User: Here are the two chains, each numbered straight along the sequence shown, so these are not standard antibody numbers.
Target, a response regulator from Desulfomonile tiedjei (possibly one domain of it): MKPFKILITDRNRYVRELLRREFRETGFRVQTAKNCSEVLSMVDANDPPDLLILDLEIPFGNGLQILERMQARVPPLPVVVHAFLAEYVNQPALRLAAALVEKRGDIHILKSAVVEALERIYPENR
Starting binder, a nanobody: DVQLVESGGGLVQPGGSLRLSCAASESISSFPLMAWYRQGPGEQRELVAVITLSGITNYADSVKGRFTISRDNAKNMVYLLMSNLRPEDTAVYYCNRIDKGPWGQGTQVTVSS

Here is the predicted structure of the unmutated complex.
Amino acid sequence: MKPFKILITDRNRYVRELLRREFRETGFRVQTAKNCSEVLSMVDANDPPDLLILDLEIPFGNGLQILERMQARVPPLPVVVHAFLAEYVNQPALRLAAALVEKRGDIHILKSAVVEALERIYPENR
Amino acid sequence: DVQLVESGGGLVQPGGSLRLSCAASESISSFPLMAWYRQGPGEQRELVAVITLSGITNYADSVKGRFTISRDNAKNMVYLLMSNLRPEDTAVYYCNRIDKGPWGQGTQVTVSS
């Protein structure tokens, strides 16, 4: 069985590199994307990710539309939203996320949300 | 609870067209995904088309290029325009909020020469 593959987005390069290291140390395969175009390319590739960590403020795109697009896939790609959530109150698209994680928080909160989402969505050992 | 009522089905010849309608009892503006499903005789229900609140669409490979899903949030309606119909499109068609019950009665589409 292959480890789960996580696609990580963030507009900040240092955050992307930090998260890449932290999730690799946890045992995940990791890719990063700096913008919407890279996300779309990587999710359509031959070894697609099992989960997307989505910064709603990724450059050159609309993060809420990316979230919608991932859930319109067959099968859907689970998304953990990593954002300053106060800026997105009353956005119906947020109900599509597997989890919502506040961006300024402890990285262990993000890790826990990802692990819990994977266990819920892929209970048969991915 | 939202109620979804499908209509517009019927008997049609191969190559024909139909437009299915789905009327919702509540505002669909709060539903980020709406979808059409179908179930043929002795088959499991399968996803046919999806539309998001912002208008992003996706289709099963078997209907791609022939079917068009749309939504009118102001009228609380979801539509499925079916073109170039084939006998294998024969099924009961349902609309729903991505696998959320309860299901409506559906609308029968029969493609027969």
């Amino acid at each position: 069985m292959k480890p789960f593959k996580i696609l990580i987005t963030d507009r900040n390069r240092y955050v992307r590199e930090l998260l890449r290291r932290e999730f690799r140390e946890t045992g995940f395969r990791v890719q990063t994307a700096k913008n919407c175009s890279e996300v779309l390319s990587m999710v359509d590739a031959n070894d697609p990710p099992d989960l997307l960590i989505l910064d709603l403020e990724i450059p050159f795109g609309n993060g809420l539309q990316i979230l919608e697009r991932m859930q319109a896939r067959v099968p859907p790609l689970p998304v953990v939203v990593h954002a300053f959530l106060a800026e997105y109150v009353n956005q119906p698209a947020l109900r599509l996320a597997a989890a919502l994680v506040e961006k300024r928080g402890d990285i262990h909160i993000l890790k826990s949300a990802v692990v819990e989402a994977l266990e819920r969505i892929y209970p048969e050992n991915r | 609870d939202v109620q979804l009522v499908e209509s517009g089905g019927g008997l049609v010849q191969p190559g024909g067209s139909l437009r299915l309608s789905c009327a919702a009892s509540e505002s669909i503006s709060s539903f980020p995904l709406m979808a059409w499903y179908r179930q043929g005789p002795g088959e499991q229900r399968e996803l046919v088309a999806v539309i998001t609140l912002s208008g992003i669409t996706n289709y099963a490979d078997s209907v791609k290029g022939r079917f068009t899903i749309s939504r009118d949030n102001a009228k609380n309606m979801v539509y499925l325009l079916m073109s170039n119909l084939r006998p294998e499109d024969t099924a009961v068609y349902y609309c729903n909020r991505i696998d959320k019950g309860p299901w409506g009665q559906g609308t029968q589409v029969t493609v027969s020469s």
Which part of the target is in play?

Expert: A patch made of helix residues Q65, E68, R69, Q71, A72, P92, A93, R95 and L96, plus loop residues R73, V74 and P76. It mixes charged and polar groups with a few small or greasy ones. Every verdict on binding below comes from a predicted interface score, and the structures are computed as well; nothing here is measured. The starting binder is the first baseline, and the model cannot place it on the target with any confidence, so its contacts are unknown.

User: Take N58->T first. It sits in CDR2 and swaps an amide side chain for a smaller one with a hydroxyl. How does it do?

Expert: The variant ranks worse, so N58 stays. Neither N58 nor T58 has a dependable position against the target in these models, so the contacts can't explain the drop.

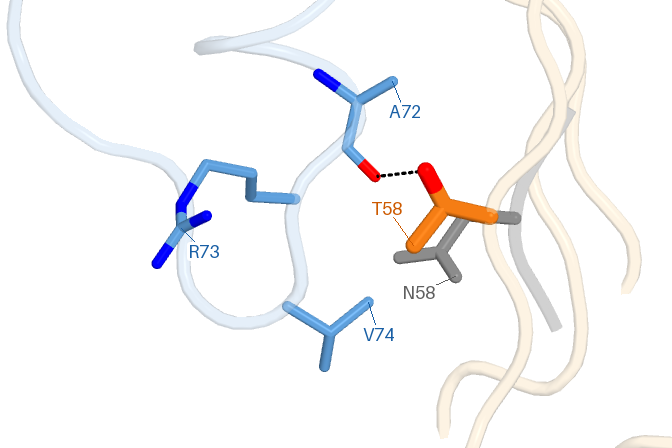
Close-up of N58->T, with the old side chain in gray, the new one in orange and the target's A72, R73 and V74 in blue. Only one of the repeated predictions is pictured each time, with dashes for its possible hydrogen bonds; the discussion ignores those that don't recur across predictions.

User: Next, L33->E + S54->K. The first puts an acid in place of a greasy CDR1 residue, and the second puts a long, positively charged side chain in place of a small CDR2 serine. What happens?

Expert: Predicted affinity falls, and the baseline is unchanged. The binder's placement is unreliable both before and after, so no contact can be blamed. Since the two changes come together, neither can be singled out.

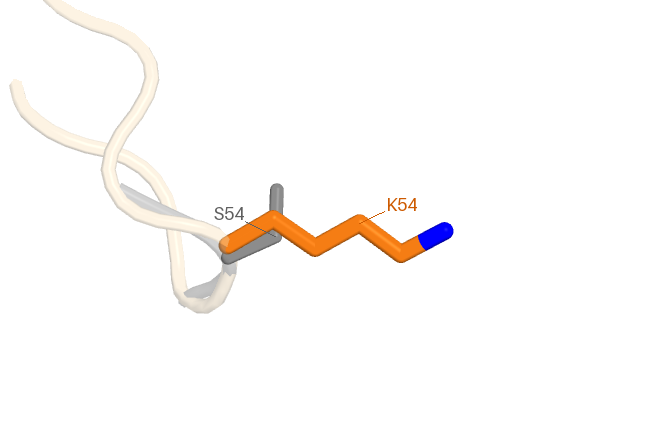
Close-up of S54->K, with the old binder laid onto the new pose and no target residue near enough to be drawn.

User: What about S30->P + S54->P, which puts a rigid proline into CDR1 and another into CDR2?

Expert: By the score, this pair is inferior to the baseline, which again carries on as it was. Proline stiffens a loop, but whether that matters here is open: the model has no trustworthy placement for either version, and the two prolines aren't tested apart.

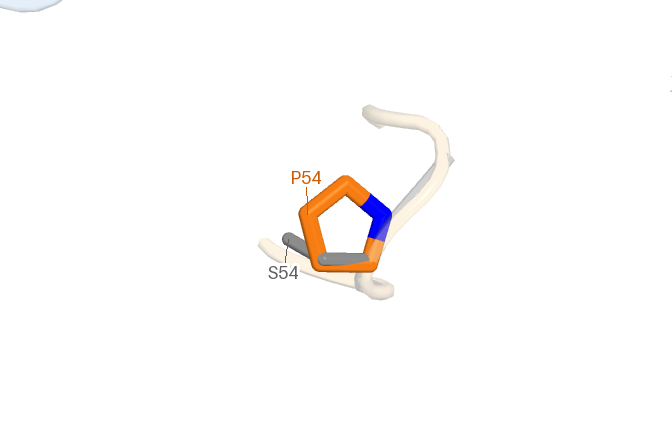
Close-up of S54->P, with the old binder laid onto the new pose and no target residue near enough to be drawn.

User: Back to position 58, this time with N58->Y, a large aromatic side chain. Better or worse?

Expert: Worse: the variant is predicted to bind more weakly, and N58 is kept. The pose is still unsettled on both sides of the comparison, so the models don't show what the tyrosine gains or loses.

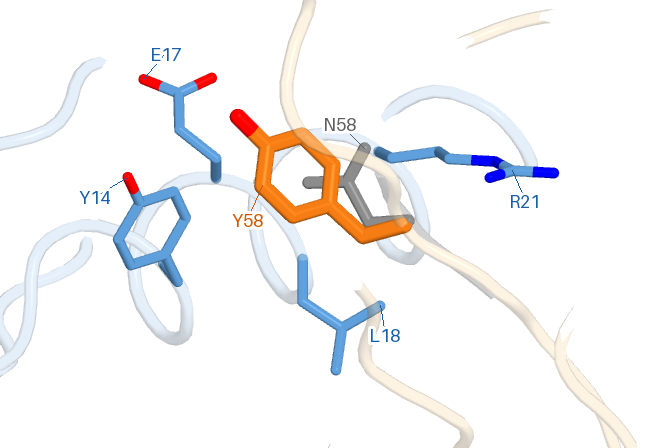
Close-up of N58->Y, with the old binder laid onto the new pose and the target's Y14, E17, L18 and R21 drawn.

User: Now S30->N in CDR1, one polar side chain for a somewhat larger one. Does it shift the ranking?

Expert: It ranks about level with the baseline, so it isn't carried forward. In the variant's model, the backbone of N30 hydrogen-bonds to the target's R95, while S30 had no reliable placement to compare. A contact made by the backbone may depend little on which side chain is there, which would fit the tie.

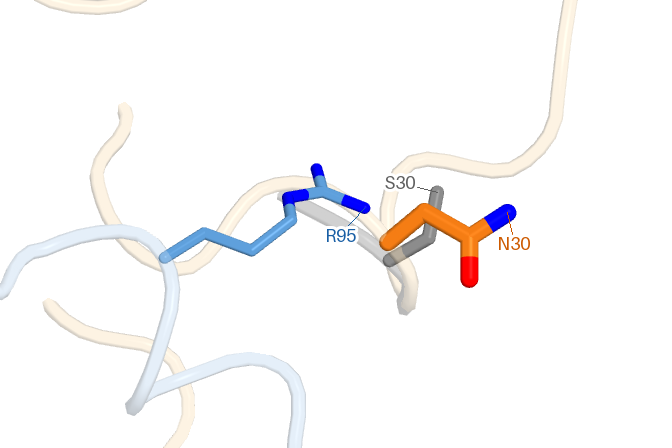
Close-up of S30->N, with the target's R95 drawn.

User: And V50->I in CDR2, which keeps the side chain greasy but makes it slightly larger?

Expert: This variant ranks better, and I50 joins the baseline. V50 had no dependable contact, whereas I50 rests against the target's A72. The likely reason is size: isoleucine offers a little more nonpolar surface to a small nonpolar neighbor.

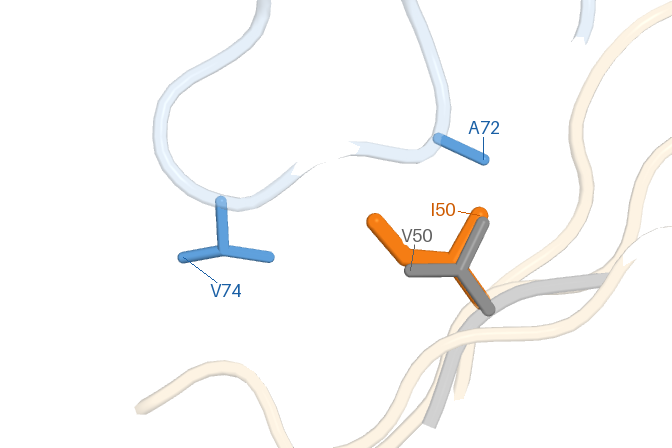
Close-up of V50->I, with the target's A72 and V74 drawn.

User: With I50 in place, how does S30->N fare?

Expert: Predicted affinity is essentially unchanged, and S30 stays. This time both versions can be compared: S30 and N30 each make the same backbone hydrogen bond to the target's R95. That supports the idea that the side chain matters little here, at least between these two.

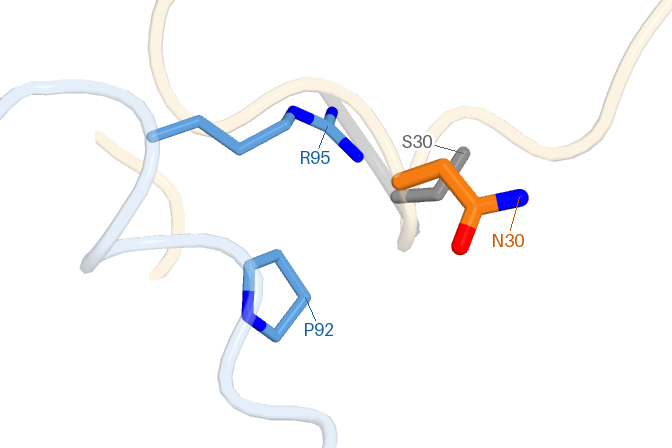
Close-up of S30->N in the I50 binder, with the target's P92 and R95 drawn.

User: And N58->T on this baseline?

Expert: It ranks lower, so N58 remains. Here the baseline does show a contact: the side chain of N58 hydrogen-bonds to the backbone of the target's A72. With T58, the model no longer gives a placement to rely on. Threonine can hydrogen-bond too, so the loss probably reflects its different size and shape rather than a lack of polarity.

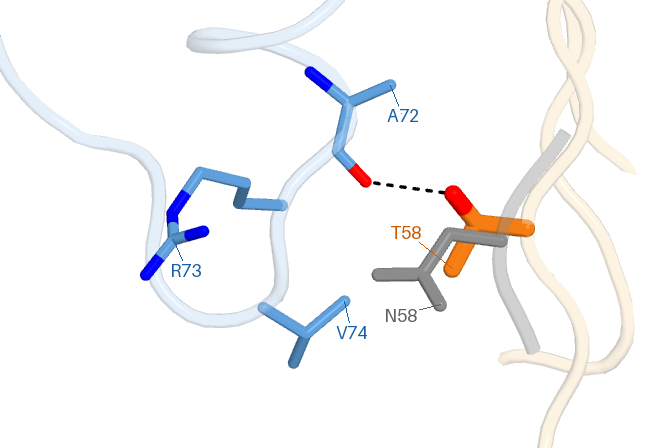
Close-up of N58->T in the I50 binder, with the target's A72, R73 and V74 drawn.

User: What if both are made together, S30->N + N58->T?

Expert: The pair is inferior by the score, and the baseline holds. Its contacts at these positions, from the S30 backbone to R95 and from the N58 side chain to the backbone of A72, are not reliably seen in the variant. S30->N alone is neutral on this baseline and N58->T alone ranks worse, so the threonine is the likelier cause.

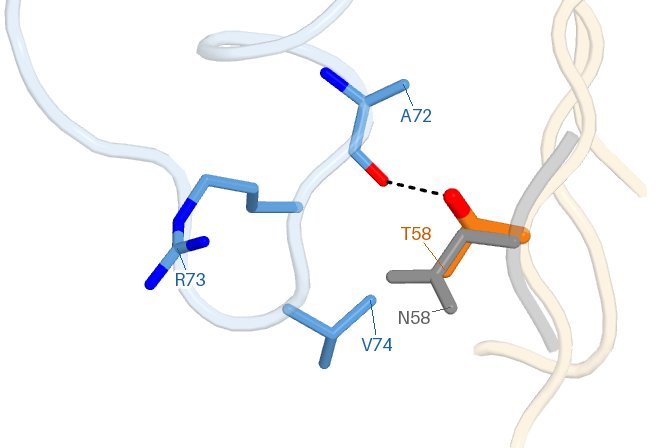
Close-up of N58->T from the paired variant, with the target's A72, R73 and V74 drawn.

User: Move to CDR1 and P32->R, a compact nonpolar residue replaced by a long, positively charged one. What is the outcome?

Expert: The variant ranks far worse, and P32 is kept. P32 sits against the target's P92 and L96, both nonpolar. R32 has no dependable contact in their place, plausibly because a charged side chain is a poor match for that greasy pair.

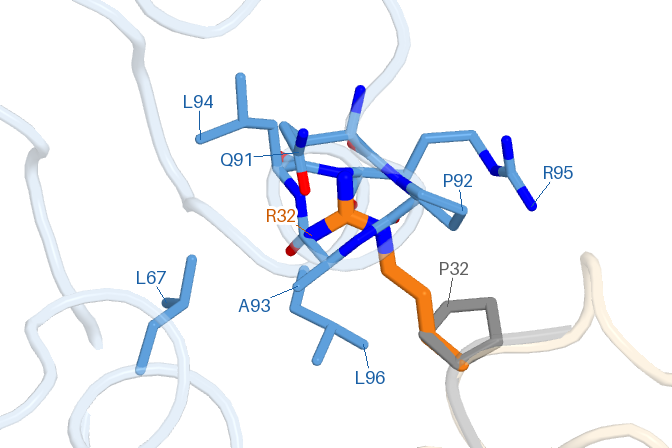
Close-up of P32->R, with the variant laid onto the earlier design's pose and the target's L67, Q91, P92, A93, L94, R95 and L96 drawn.

User: Then L53->G + S54->W, neighbors in CDR2. One loses its side chain and the other gains a very large aromatic one.

Expert: Predicted affinity falls a long way, and neither change is adopted. In the baseline, L53 lies against the target's P92, while S54 hydrogen-bonds to the target's E68 through both its backbone and its side chain. None of this is confidently retained. Glycine has no side chain to offer P92, but the pair can't show how much of the drop comes from each position.

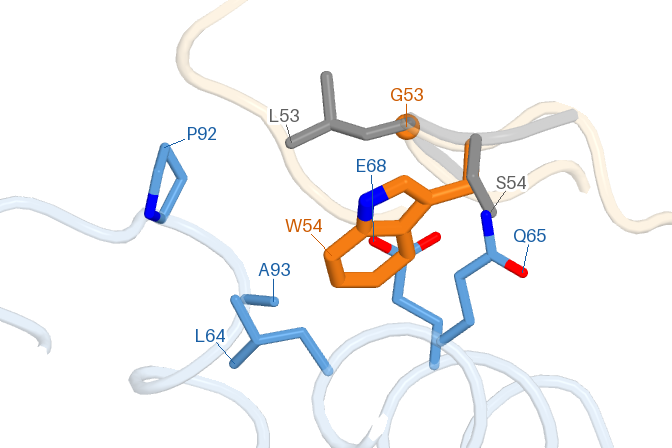
Close-up of S54->W and L53->G, with the variant laid onto the earlier design's pose and the target's L64, Q65, E68, P92 and A93 drawn.

User: How about L53->T by itself, a smaller and more polar side chain?

Expert: It is predicted to bind much more weakly, so L53 stays. The leucine's contact with the target's P92 has no reliable counterpart in T53. As this is a single change, the drop belongs to position 53, and the likely reason is lost nonpolar surface.

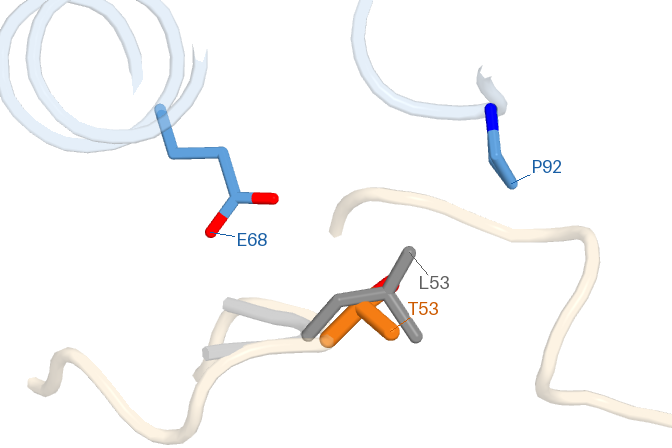
Close-up of L53->T, with the target's E68 and P92 drawn.

User: P32->E puts a negative charge where arginine was tried. Does the opposite sign change the result?

Expert: No, this variant also ranks far lower than the baseline, which keeps P32. Again the contact with the target's P92 and L96 is not confidently replaced. With both signs faring badly, charge itself, rather than its direction, looks like the poor fit beside these nonpolar residues.

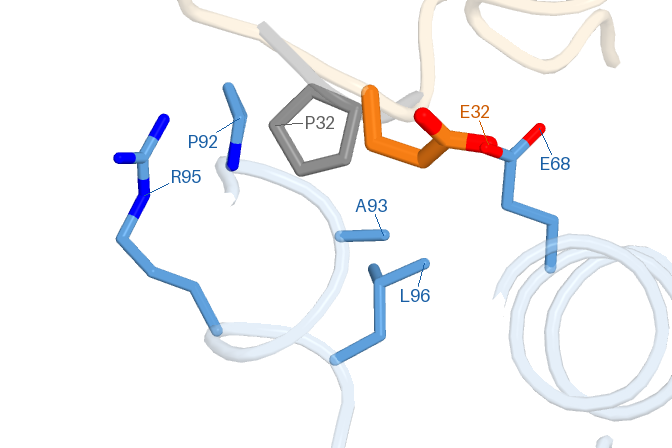
Close-up of P32->E, with the variant laid onto the earlier design's pose and the target's E68, P92, A93, R95 and L96 drawn.

User: Now T52->I + L53->F. Position 52 gives up its hydroxyl, and position 53 stays greasy but becomes aromatic.

Expert: By the score the pair is far inferior, and the baseline stands. T52 hydrogen-bonds to the target's E68 and rests against it, while L53 touches P92; neither contact is dependable in the variant. Isoleucine can't make a side-chain hydrogen bond to E68, which may contribute, but the phenylalanine's share is unknown.

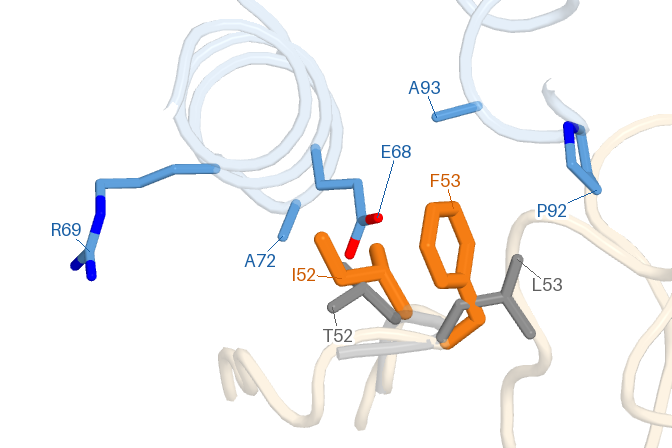
Close-up of L53->F and T52->I, with the variant laid onto the earlier design's pose and the target's E68, R69, A72, P92 and A93 drawn.

User: And T52->S + L53->G, which keeps a hydroxyl at 52 but strips the side chain from 53?

Expert: The variant ranks far worse, and both original residues remain. The contacts of T52 with the target's E68 and of L53 with P92 are again without a confident replacement. Because L53->T alone is enough for a large drop, the missing leucine is a reasonable suspect, though the serine isn't cleared.

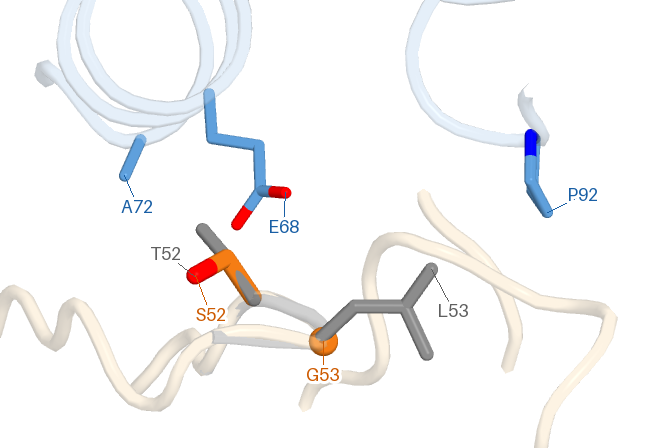
Close-up of T52->S and L53->G, with the variant laid onto the earlier design's pose and the target's E68, A72 and P92 drawn.

User: Consider N58->T + I98->R. The second change is in CDR3 and turns a greasy side chain into a long, positively charged one.

Expert: The pair ranks far better, and both changes enter the baseline. T58 keeps the side-chain hydrogen bond to the backbone of the target's A72 that N58 made. I98 had no lasting contact, whereas the side chain of R98 hydrogen-bonds to the backbone of Q71 and R73 and lies against P76. Since N58->T alone ranks worse, R98 is the probable source of the gain, but I98->R isn't tested alone.

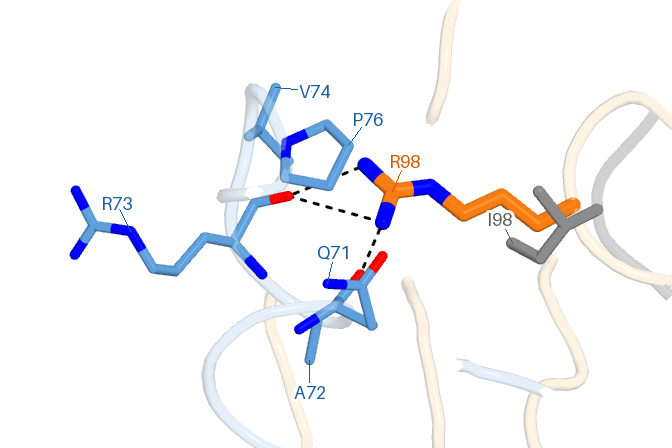
Close-up of I98->R, with the target's Q71, A72, R73, V74 and P76 drawn.

User: So which design is best overall?

Expert: This last one, which carries V50->I, N58->T and I98->R. It ranks far better than the starting binder, and its modelled interface is moderately confident.
Best design: DVQLVESGGGLVQPGGSLRLSCAASESISSFPLMAWYRQGPGEQRELVAIITLSGITTYADSVKGRFTISRDNAKNMVYLLMSNLRPEDTAVYYCNRRDKGPWGQGTQVTVSS

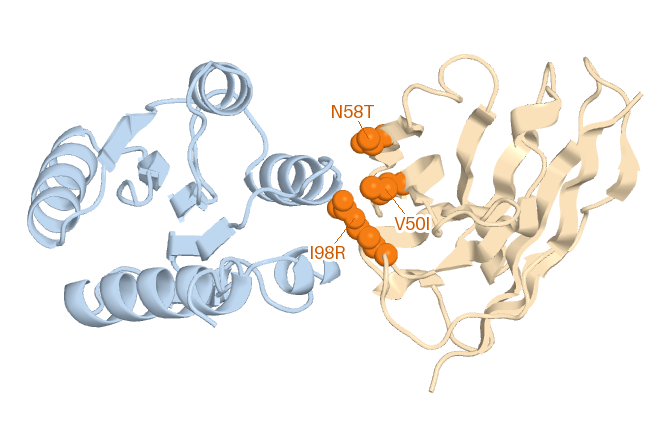
The whole complex, with the target in pale blue, the binder in pale orange and the side chains that differ from the start as orange spheres.

User: What does this target want from a binder, then?

Expert: The predictions favor a nonpolar group in CDR1 and CDR2. P32 meets the target's P92 and L96, L53 meets P92, and I50 meets A72. Keep 32 uncharged, since both arginine and glutamate rank far worse. Keep leucine at 53: threonine alone is much worse, and glycine and phenylalanine appear only in losing pairs. L33, against Q71 and L96, also looks worth keeping, though glutamate there was tried only alongside another change.

Around the target's E68, small hydroxyl side chains seem to suit. T52 and S54 both hydrogen-bond to it, and S54 also touches Q65. Lysine, proline and tryptophan at 54 all sit in losing pairs, so caution is advised, not a firm rule. I56 lies against Q65 and R69 but is never varied.

Position 30 uses its backbone to reach R95, and serine and asparagine do equally well. Position 58 needs a side chain that can hydrogen-bond to the backbone of A72. Asparagine does this in the I50 baseline, threonine does it alongside R98, and tyrosine ranks worse in the one test it gets, before any pose is clear.

At 98, the predictions favor a long side chain that can hydrogen-bond to the backbone of Q71 and R73 while resting on P76. Arginine fits that description, with the caveat that its benefit is seen only together with T58.